A lone tyrosine stands among the charged, polar and aliphatic side chains of a helical site on a DUF47 family protein from Thermoprotei. That protein is the target here, and the binder is a nanobody of 125 residues. Every structure, and every verdict on whether a change helps, harms or leaves binding alone, comes from computation rather than measurement.

Target sequence: MEREELSGVVKSIADRKLVEKYLEELRLLNEMMKSIYSVITRADDIDRNTLEQYIKSINTAKEEIELLKKDVLEYISKTSPTLYHREDWLRIATKIYNATDKAGGVIYRLEYILNKKWQIPTFIRQRLANLTDNVIKIINEFANAMRNMILGEKVYEKFKAIDMLEKEADQEYRSIIFTVLESNIATSSMLLLLNIAEMLEDISDIIAMARDDMHIILLNMP

Starting nanobody: QVQLQESGGGLVQPGGSLRLSCAASGLILDYYSMGWFRQAPGKEREFVAMIISYNGKTDYADSVKGRFTISRDNGKNTVYLQMDSLKPEDTAVYYCAASNFYDTYKLLESYVDSWGQGTQVTVSS

Predicted starting complex, target first:
């Protein structure tokens, strides 16, 4: 019953400029997540200078996203008469920021664990890396859906890819819960690792909801 | 500011080997999907290989699977294409390509943000 191709072209100059701003935010968010992936996969042997470089890169990207968010909110405010579905675009802007905040929370907790030299068992580390990889893919598919919306390319296949990837992220998150609970690690490490896994899965959920906002925009284009 | 410089092309006999390098500047390799495309005279540019730099996952065109190997060295900001068992059909200009958003195991030409200038590979017949 999903036979109709979701095919929309963003034709307004205002819509195109707004999407370009979101694509830059999503590029930066994905840089944060790729750095988080690298910190996780290298957690056993990452040296102090390299860790500090990743953290600085993540914090710089977060600050740039915060500046872009202000620019987006200003743009939406100024272009209201020519921007259809202003409220849905605003919901997307808020969700990108919320995902960014969650990514900042992840690296904050990882930094604490690594500075304390608490070990992350390899099998937990690998599952966290897999979950992070799924989050990166979800963000990338959402950005590609926005890009396809400007290019007049098919968007629906990207929306379905997000559904599949969100289910995979949920499954990986559930596996992390049991893996951590069955491990013989300190309670403080366990709590931080569970919190990190939850925050990563939250990012996937937030981006899927932003996809739903974009879907509403496409369905209601004049 | 992003620059991609290929090297390592040349003339080789069938069955021979070459290793192409792509040195990148103005980007952090971890953030990019990197790849190689090639263009034979009178033909369209075609995908050869890609690597997703942060996780190391790769994909190849069917015509080169098992013969070509893509790799990266994030510390040197460099991507390599090891080409073994070369055939006359592999004769082409090889282009390095970079994309920030392409992590879905396809590197479409329309997603490429930056191209190198190309390096000639000639497999004598």
């Amino acid at each position: 019953m999903e036979r109709e191709e979701l095919s929309g072209v963003v034709k307004s100059i205002a819509d195109r400029k707004l999407v370009e701003k979101y694509l830059e935010e999503l590029r930066l968010l994905n840089e944060m997540m790729k750095s988080i992936y690298s910190v996780i996969t290298r957690a056993d042997d990452i040296d102090r200078n390299t860790l500090e470089q990743y953290i600085k890169s993540i914090n710089t990207a977060k600050e740039e996203i915060e500046l872009l968010k202000k620019d987006v909110l200003e743009y939406i405010s100024k272009t209201s008469p020519t921007l259809y579905h202003r409220e849905d675009w605003l919901r997307i802007a808020t969700k990108i920021y919320n995902a960014t905040d969650k990514a900042g929370g992840v690296i904050y907790r990882l930094e604490y664990i690594l500075n304390k030299k608490w070990q992350i068992p390899t099998f937990i580390r690998q599952r966290l890396a897999n979950l992070t990889d799924n989050v990166i893919k979800i963000i990338n598919e959402f950005a590609n859906a926005m890009r396809n919306m400007i290019l007049g390319e098919k968007v629906y296949e990207k929306f379905k890819a997000i559904d599949m990837l969100e289910k995979e992220a949920d499954q990986e998150y559930r596996s992390i819960i049991f893996t951590v609970l069955e491990s013989n690690i300190a309670t403080s490490s366990m709590l931080l690792l569970l919190n990190i896994a939850e925050m990563l899965e939250d990012i996937s959920d937030i981006i899927a909801m932003a996809r739903d906002d974009m879907h509403i925009i496409l369905l209601n284009m004049p | 500011q992003v620059q991609l410089q290929e090297s390592g092309g040349g003339l080789v006999q069938p069955g021979g080997s070459l290793r192409l390098s792509c040195a990148a500047s103005g980007l952090i390799l971890d953030y990019y999907s990197m790849g190689w495309f090639r263009q034979a005279p009178g033909k369209e540019r075609e995908f050869v290989a890609m690597i997703i730099s942060y996780n190391g996952k790769t994909d190849y065109a069917d015509s080169v699977k098992g013969r070509f190997t893509i790799s990266r060295d994030n510390g040197k900001n460099t991507v390599y294409l090891q080409m073994d068992s070369l055939k006359p059909e592999d004769t082409a200009v090889y282009y390095c390509a970079a994309s920030n958003f392409y992590d879905t195991y396809k590197l479409l030409e329309s997603y490429v943000d930056s191209w190198g200038q190309g390096t000639q590979v000639t497999v004598s017949s």

Residues are numbered sequentially along each chain, without an antibody numbering scheme. Each round makes substitutions in the best design so far, called the parent.

At the start, all three binding loops meet the target. The binder's Tyr31 in CDR1 lies against target Glu31 and Lys34, its Tyr54 and Asn55 in CDR2 meet target Tyr37 and Asp133, and its Phe101 in CDR3 rests on target Leu26, Arg27 and Ala143.

Problem 1. What does Tyr54Glu, an acid in place of a CDR2 ring, do to binding?

Solution. It is predicted to weaken binding greatly. The binder's Tyr54 nestles against target Lys34, Tyr37, Asp133 and Ile136 and hydrogen-bonds to Asp133. Glutamate keeps none of this and ends up near the like charge of target Glu141. The pose shifts, and the binder's Asn55 loses its contacts too.

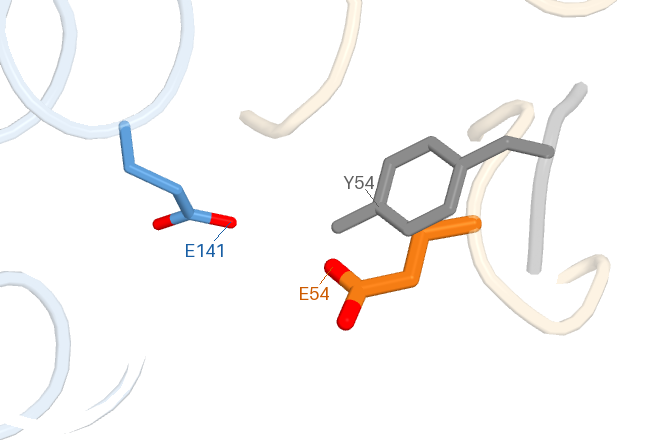
Tyr54Glu, with the old side chain in gray laid onto the new pose, the new one in orange and target Glu141 in blue. Dashes in these pictures mark polar contacts in a single prediction; the discussion ignores those that don't recur across predictions.

Problem 2. How does Tyr54Leu/Phe101Trp/Asp103Asn, spanning CDR2 and CDR3, fare?

Solution. It scores far below the parent, and the model cannot place it reliably. The substitutions remove the Tyr54 ring, enlarge the well-packed Phe101 and neutralize Asp103, which only grazes target Ile136 and Asn140. Since they come together, none can be blamed alone.

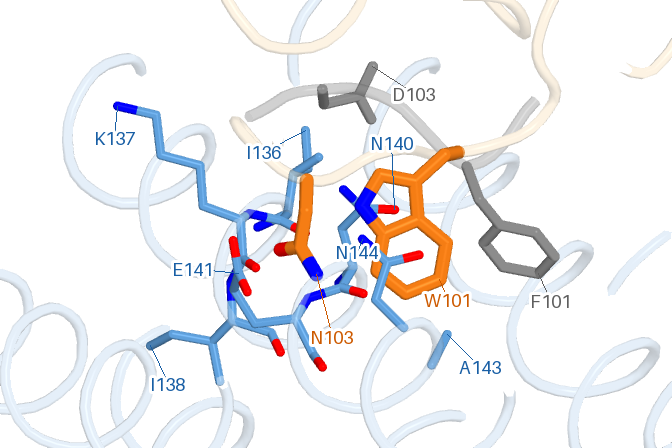
Phe101Trp and Asp103Asn laid onto the parent's pose, near target Ile136, Asn140 and Ala143.

Problem 3. What follows when Tyr31Gly removes a CDR1 side chain?

Solution. The predicted effect is strongly negative. Tyrosine lies against target Glu31 and Lys34 and hydrogen-bonds to target Ser35 and Ser57, whereas glycine retains only a backbone hydrogen bond to Lys34. The salt bridge from binder Lys57 to target Asp133 also goes, and new CDR3 contacts do not make up the difference.

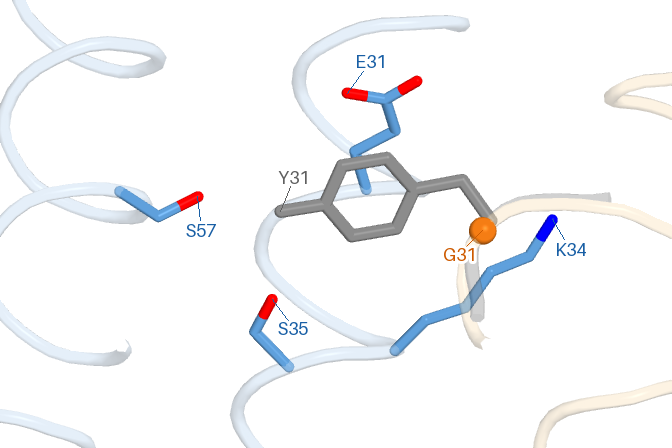
Tyr31Gly with target Glu31, Lys34, Ser35 and Ser57.

Problem 4. Asn55Tyr puts another ring in CDR2. Does it help or hurt?

Solution. By the model, this variant is far less likely to bind. The binder's asparagine touches target Tyr37 and hydrogen-bonds to target Asp133. A tyrosine may be too bulky for that spot, but no trustworthy pose emerges to check the idea.

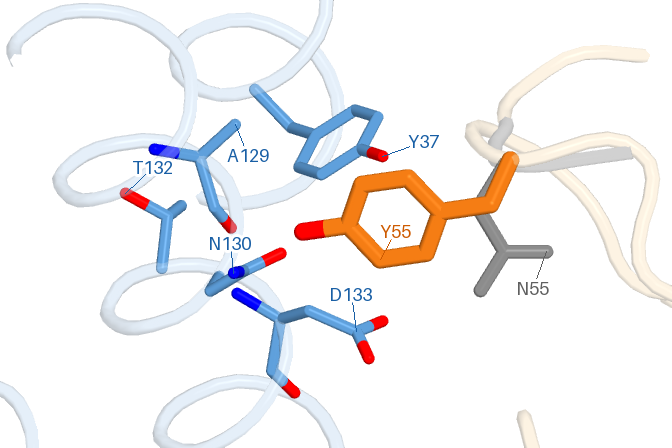
Asn55Tyr laid onto the parent's pose, near target Tyr37, Asn130 and Asp133.

Problem 5. How does Thr104Ile in CDR3 compare with the parent?

Solution. It is computed to be highly unfavorable, and its placement is uncertain. Threonine only brushes target Asn140 and Glu141, so lost contacts hardly explain the drop. A purely hydrophobic side chain may be ill suited to this polar patch.

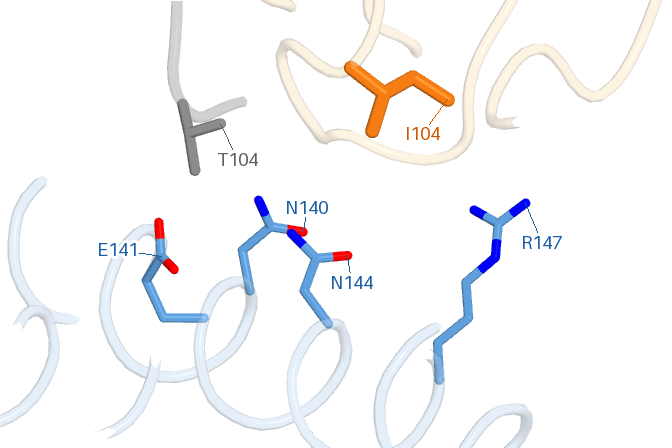
Thr104Ile laid onto the parent's pose, with target Asn140, Glu141, Asn144 and Arg147.

Problem 6. What comes of a positive charge in CDR2, through Tyr54Lys?

Solution. The variant scores far below the parent. Lysine could in principle pair with target Asp133, but the model finds no dependable pose. A flexible, charged chain is probably a poor stand-in for a ring lying against target Lys34, Tyr37 and Ile136.

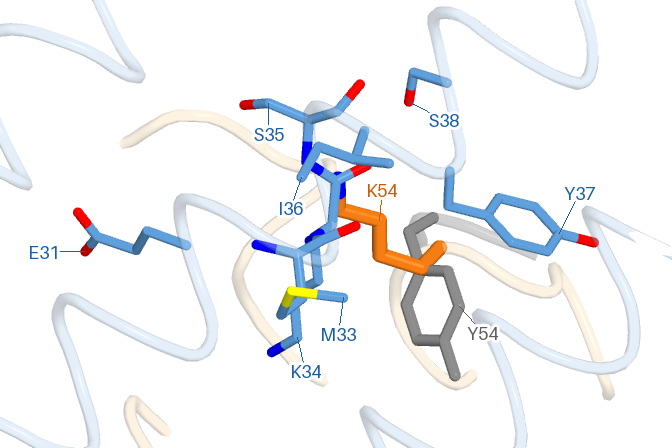
Tyr54Lys laid onto the parent's pose, near target Lys34, Tyr37 and Ser38.

Problem 7. Tyr54Thr offers a hydroxyl on a smaller frame. What is the result?

Solution. Binding is predicted to weaken sharply. Threonine makes no lasting contact with the target, the pose moves, and the binder's Asn55 lets go of target Tyr37 and Asp133. A hydroxyl seems of little use here without the ring's reach and surface.

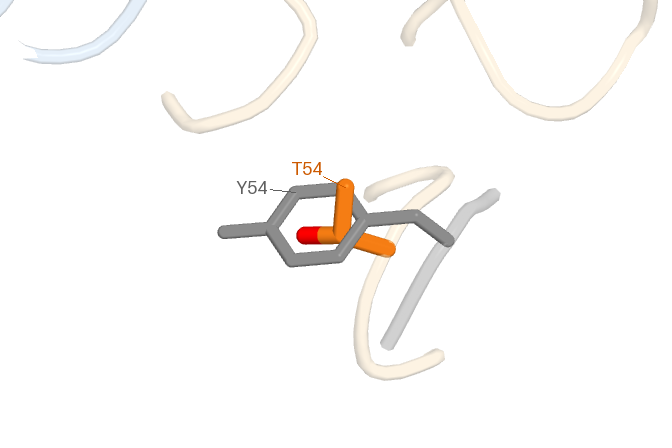
Tyr54Thr, with the parent laid onto the new pose and no target residue close enough to draw.

Problem 8. Where does Tyr31Leu, an aliphatic replacement in CDR1, rank?

Solution. It scores below the parent. Leucine touches target Lys34 and Ser35 and keeps the backbone bond, but cannot hydrogen-bond to target Ser35 and Ser57 as tyrosine does. The binder's Lys57 again loses its salt bridge. The drop is smaller than with glycine, suggesting that bulk supplies part of what tyrosine offers.

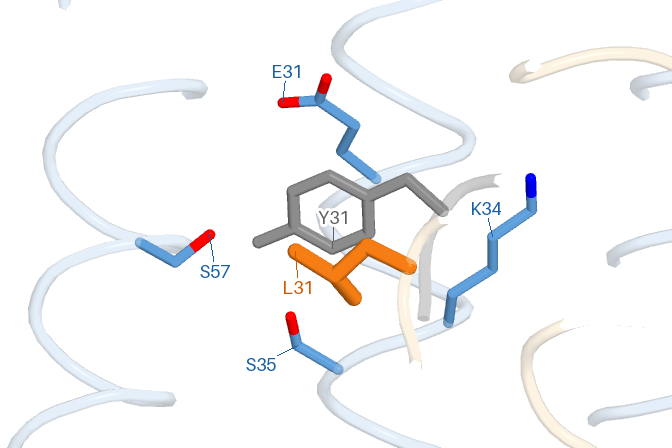
Tyr31Leu with target Glu31, Lys34, Ser35 and Ser57.

Problem 9. What happens when Thr104Asp adds an acid to CDR3?

Solution. The substitution is predicted to strengthen binding, and the variant becomes the parent. Where threonine hardly met the target, aspartate forms a salt bridge with target Lys158. Its binder neighbors engage as well: Asp103 also pairs with Lys158, Phe101 settles against target Asn140, and the Tyr102 backbone hydrogen-bonds to target Asn144.

The contrast with isoleucine suggests that this loop benefits from negative charge. The bridge from binder Lys57 to target Asp133 is lost here too, so it appears dispensable.

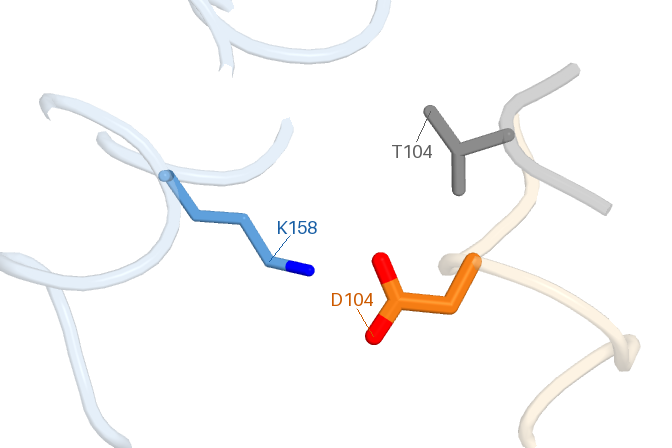
Thr104Asp and target Lys158, with the earlier binder laid onto the new pose.

Problem 10. What is the effect of Asn100His, earlier in the same loop?

Solution. The predicted effect is positive, and His100 joins Asp104 in the parent. Asparagine touches target Arg27 and makes a backbone hydrogen bond to target Lys34. Histidine keeps both contacts, also rests against target Glu31, and hydrogen-bonds to Arg27 and Glu31. Its ring can both donate and accept hydrogen bonds, which plausibly suits these oppositely charged neighbors.

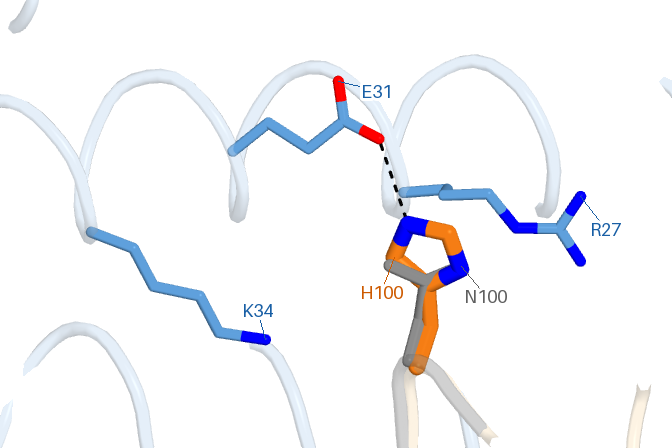
Asn100His with target Arg27, Glu31 and Lys34.

Problem 11. How does this parent respond to Tyr31Asp in CDR1?

Solution. The change is computed to be unfavorable. Aspartate gives up the hydrogen bonds to target Ser35 and Ser57 and brings a negative charge close to target Glu31, where repulsion is likely. The binder's His100 also loses its hydrogen bonds to target Glu31 and Lys34.

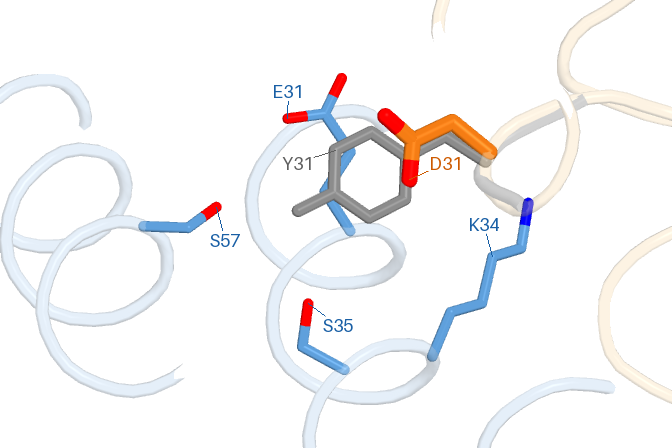
Tyr31Asp with target Glu31, Lys34, Ser35 and Ser57.

Problem 12. What does Asp30Gln/Asp103Tyr/Tyr111Asp, across CDR1 and CDR3, bring?

Solution. The model rates it much less likely to bind. Binder position 30 only skims the target before and after. Tyr103 trades the salt bridge with target Lys158 for packing against target Asn144 and Arg147, while Asp111 trades packing on that same pair for a salt bridge with Arg147. The pose shifts, and the binder's Tyr31 loses its bonds to both target serines. The round does not isolate which substitution is responsible.

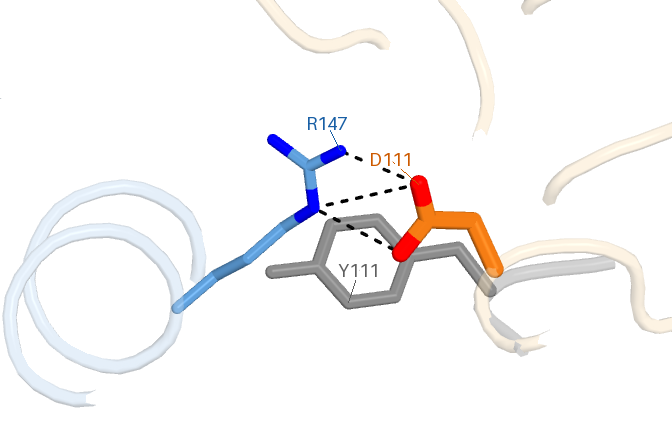
Tyr111Asp and target Arg147, with the parent laid onto the new pose.

Problem 13. Ser33Ala/Ser53Gly/Tyr105Asn shrinks one side chain in each loop. How does it fare?

Solution. It scores above the parent, and all three substitutions are carried forward. Binder positions 33 and 53 have no stable target contact in either form, and Asn105 gives up the packing and hydrogen bond that tyrosine made with target Lys137. The binder's Tyr31 regains packing against target Lys34, while His100 loses its backbone bond to that residue. These contacts do not explain the gain, and no single substitution can claim it.

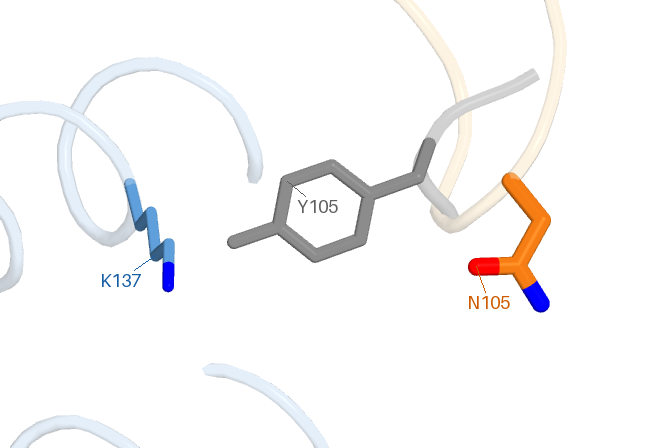
Tyr105Asn with target Lys137.

Problem 14. What does Ser110Lys, late in CDR3, do?

Solution. Predicted binding is essentially unchanged, so the parent stays. Serine lightly touches target Arg147 and Leu151, whereas lysine lies against target Glu153 and forms a salt bridge with it. The cost of desolvating and ordering a long side chain may cancel the attraction.

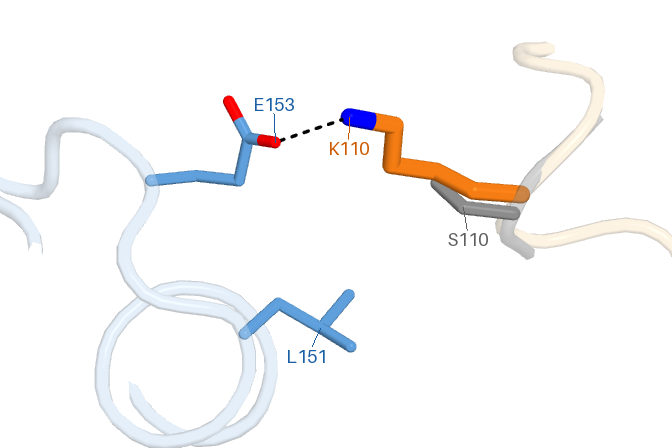
Ser110Lys with target Leu151 and Glu153.

The best design is therefore the one from round 13, carrying Ser33Ala/Ser53Gly/Asn100His/Thr104Asp/Tyr105Asn. It is predicted to bind far better than the starting nanobody, and its interface is modelled with confidence.

Final nanobody: QVQLQESGGGLVQPGGSLRLSCAASGLILDYYAMGWFRQAPGKEREFVAMIIGYNGKTDYADSVKGRFTISRDNGKNTVYLQMDSLKPEDTAVYYCAASHFYDDNKLLESYVDSWGQGTQVTVSS

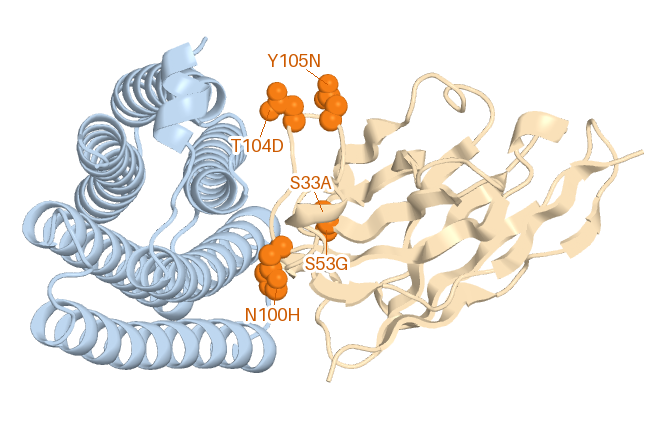
The final complex, with the target in pale blue, the binder in pale orange and the side chains that differ from the start as orange spheres.

Against this target, the predictions favor two binder tyrosines that combine packing with hydrogen bonding. Tyr31 covers target Glu31 and Lys34 and bonds to Ser35 and Ser57. Tyr54, with a compact Asn55 beside it, meets target Tyr37 and Asp133. Every replacement tried at these three positions scores lower.

In CDR3, they favor a hydrogen-bonding ring, His100, against target Arg27 and Glu31. The best design also keeps Phe101 on target Leu26 and Ala143, the Tyr102 backbone bonded to target Asn140 and Asn144, and Tyr111 against target Asn144 and Arg147, though none of these is tested alone. Acids at binder positions 103 and 104 appear to suit the region around target Lys158. In the final model only Asp103 holds that salt bridge, while Asp104 sits near the like charge of target Glu141.

The predictions argue against stripping the rings from binder positions 31 and 54, putting a bulky ring at 55, or placing a hydrophobic side chain such as isoleucine at 104. They also caution against counting on a new salt bridge, which does not by itself guarantee a better design.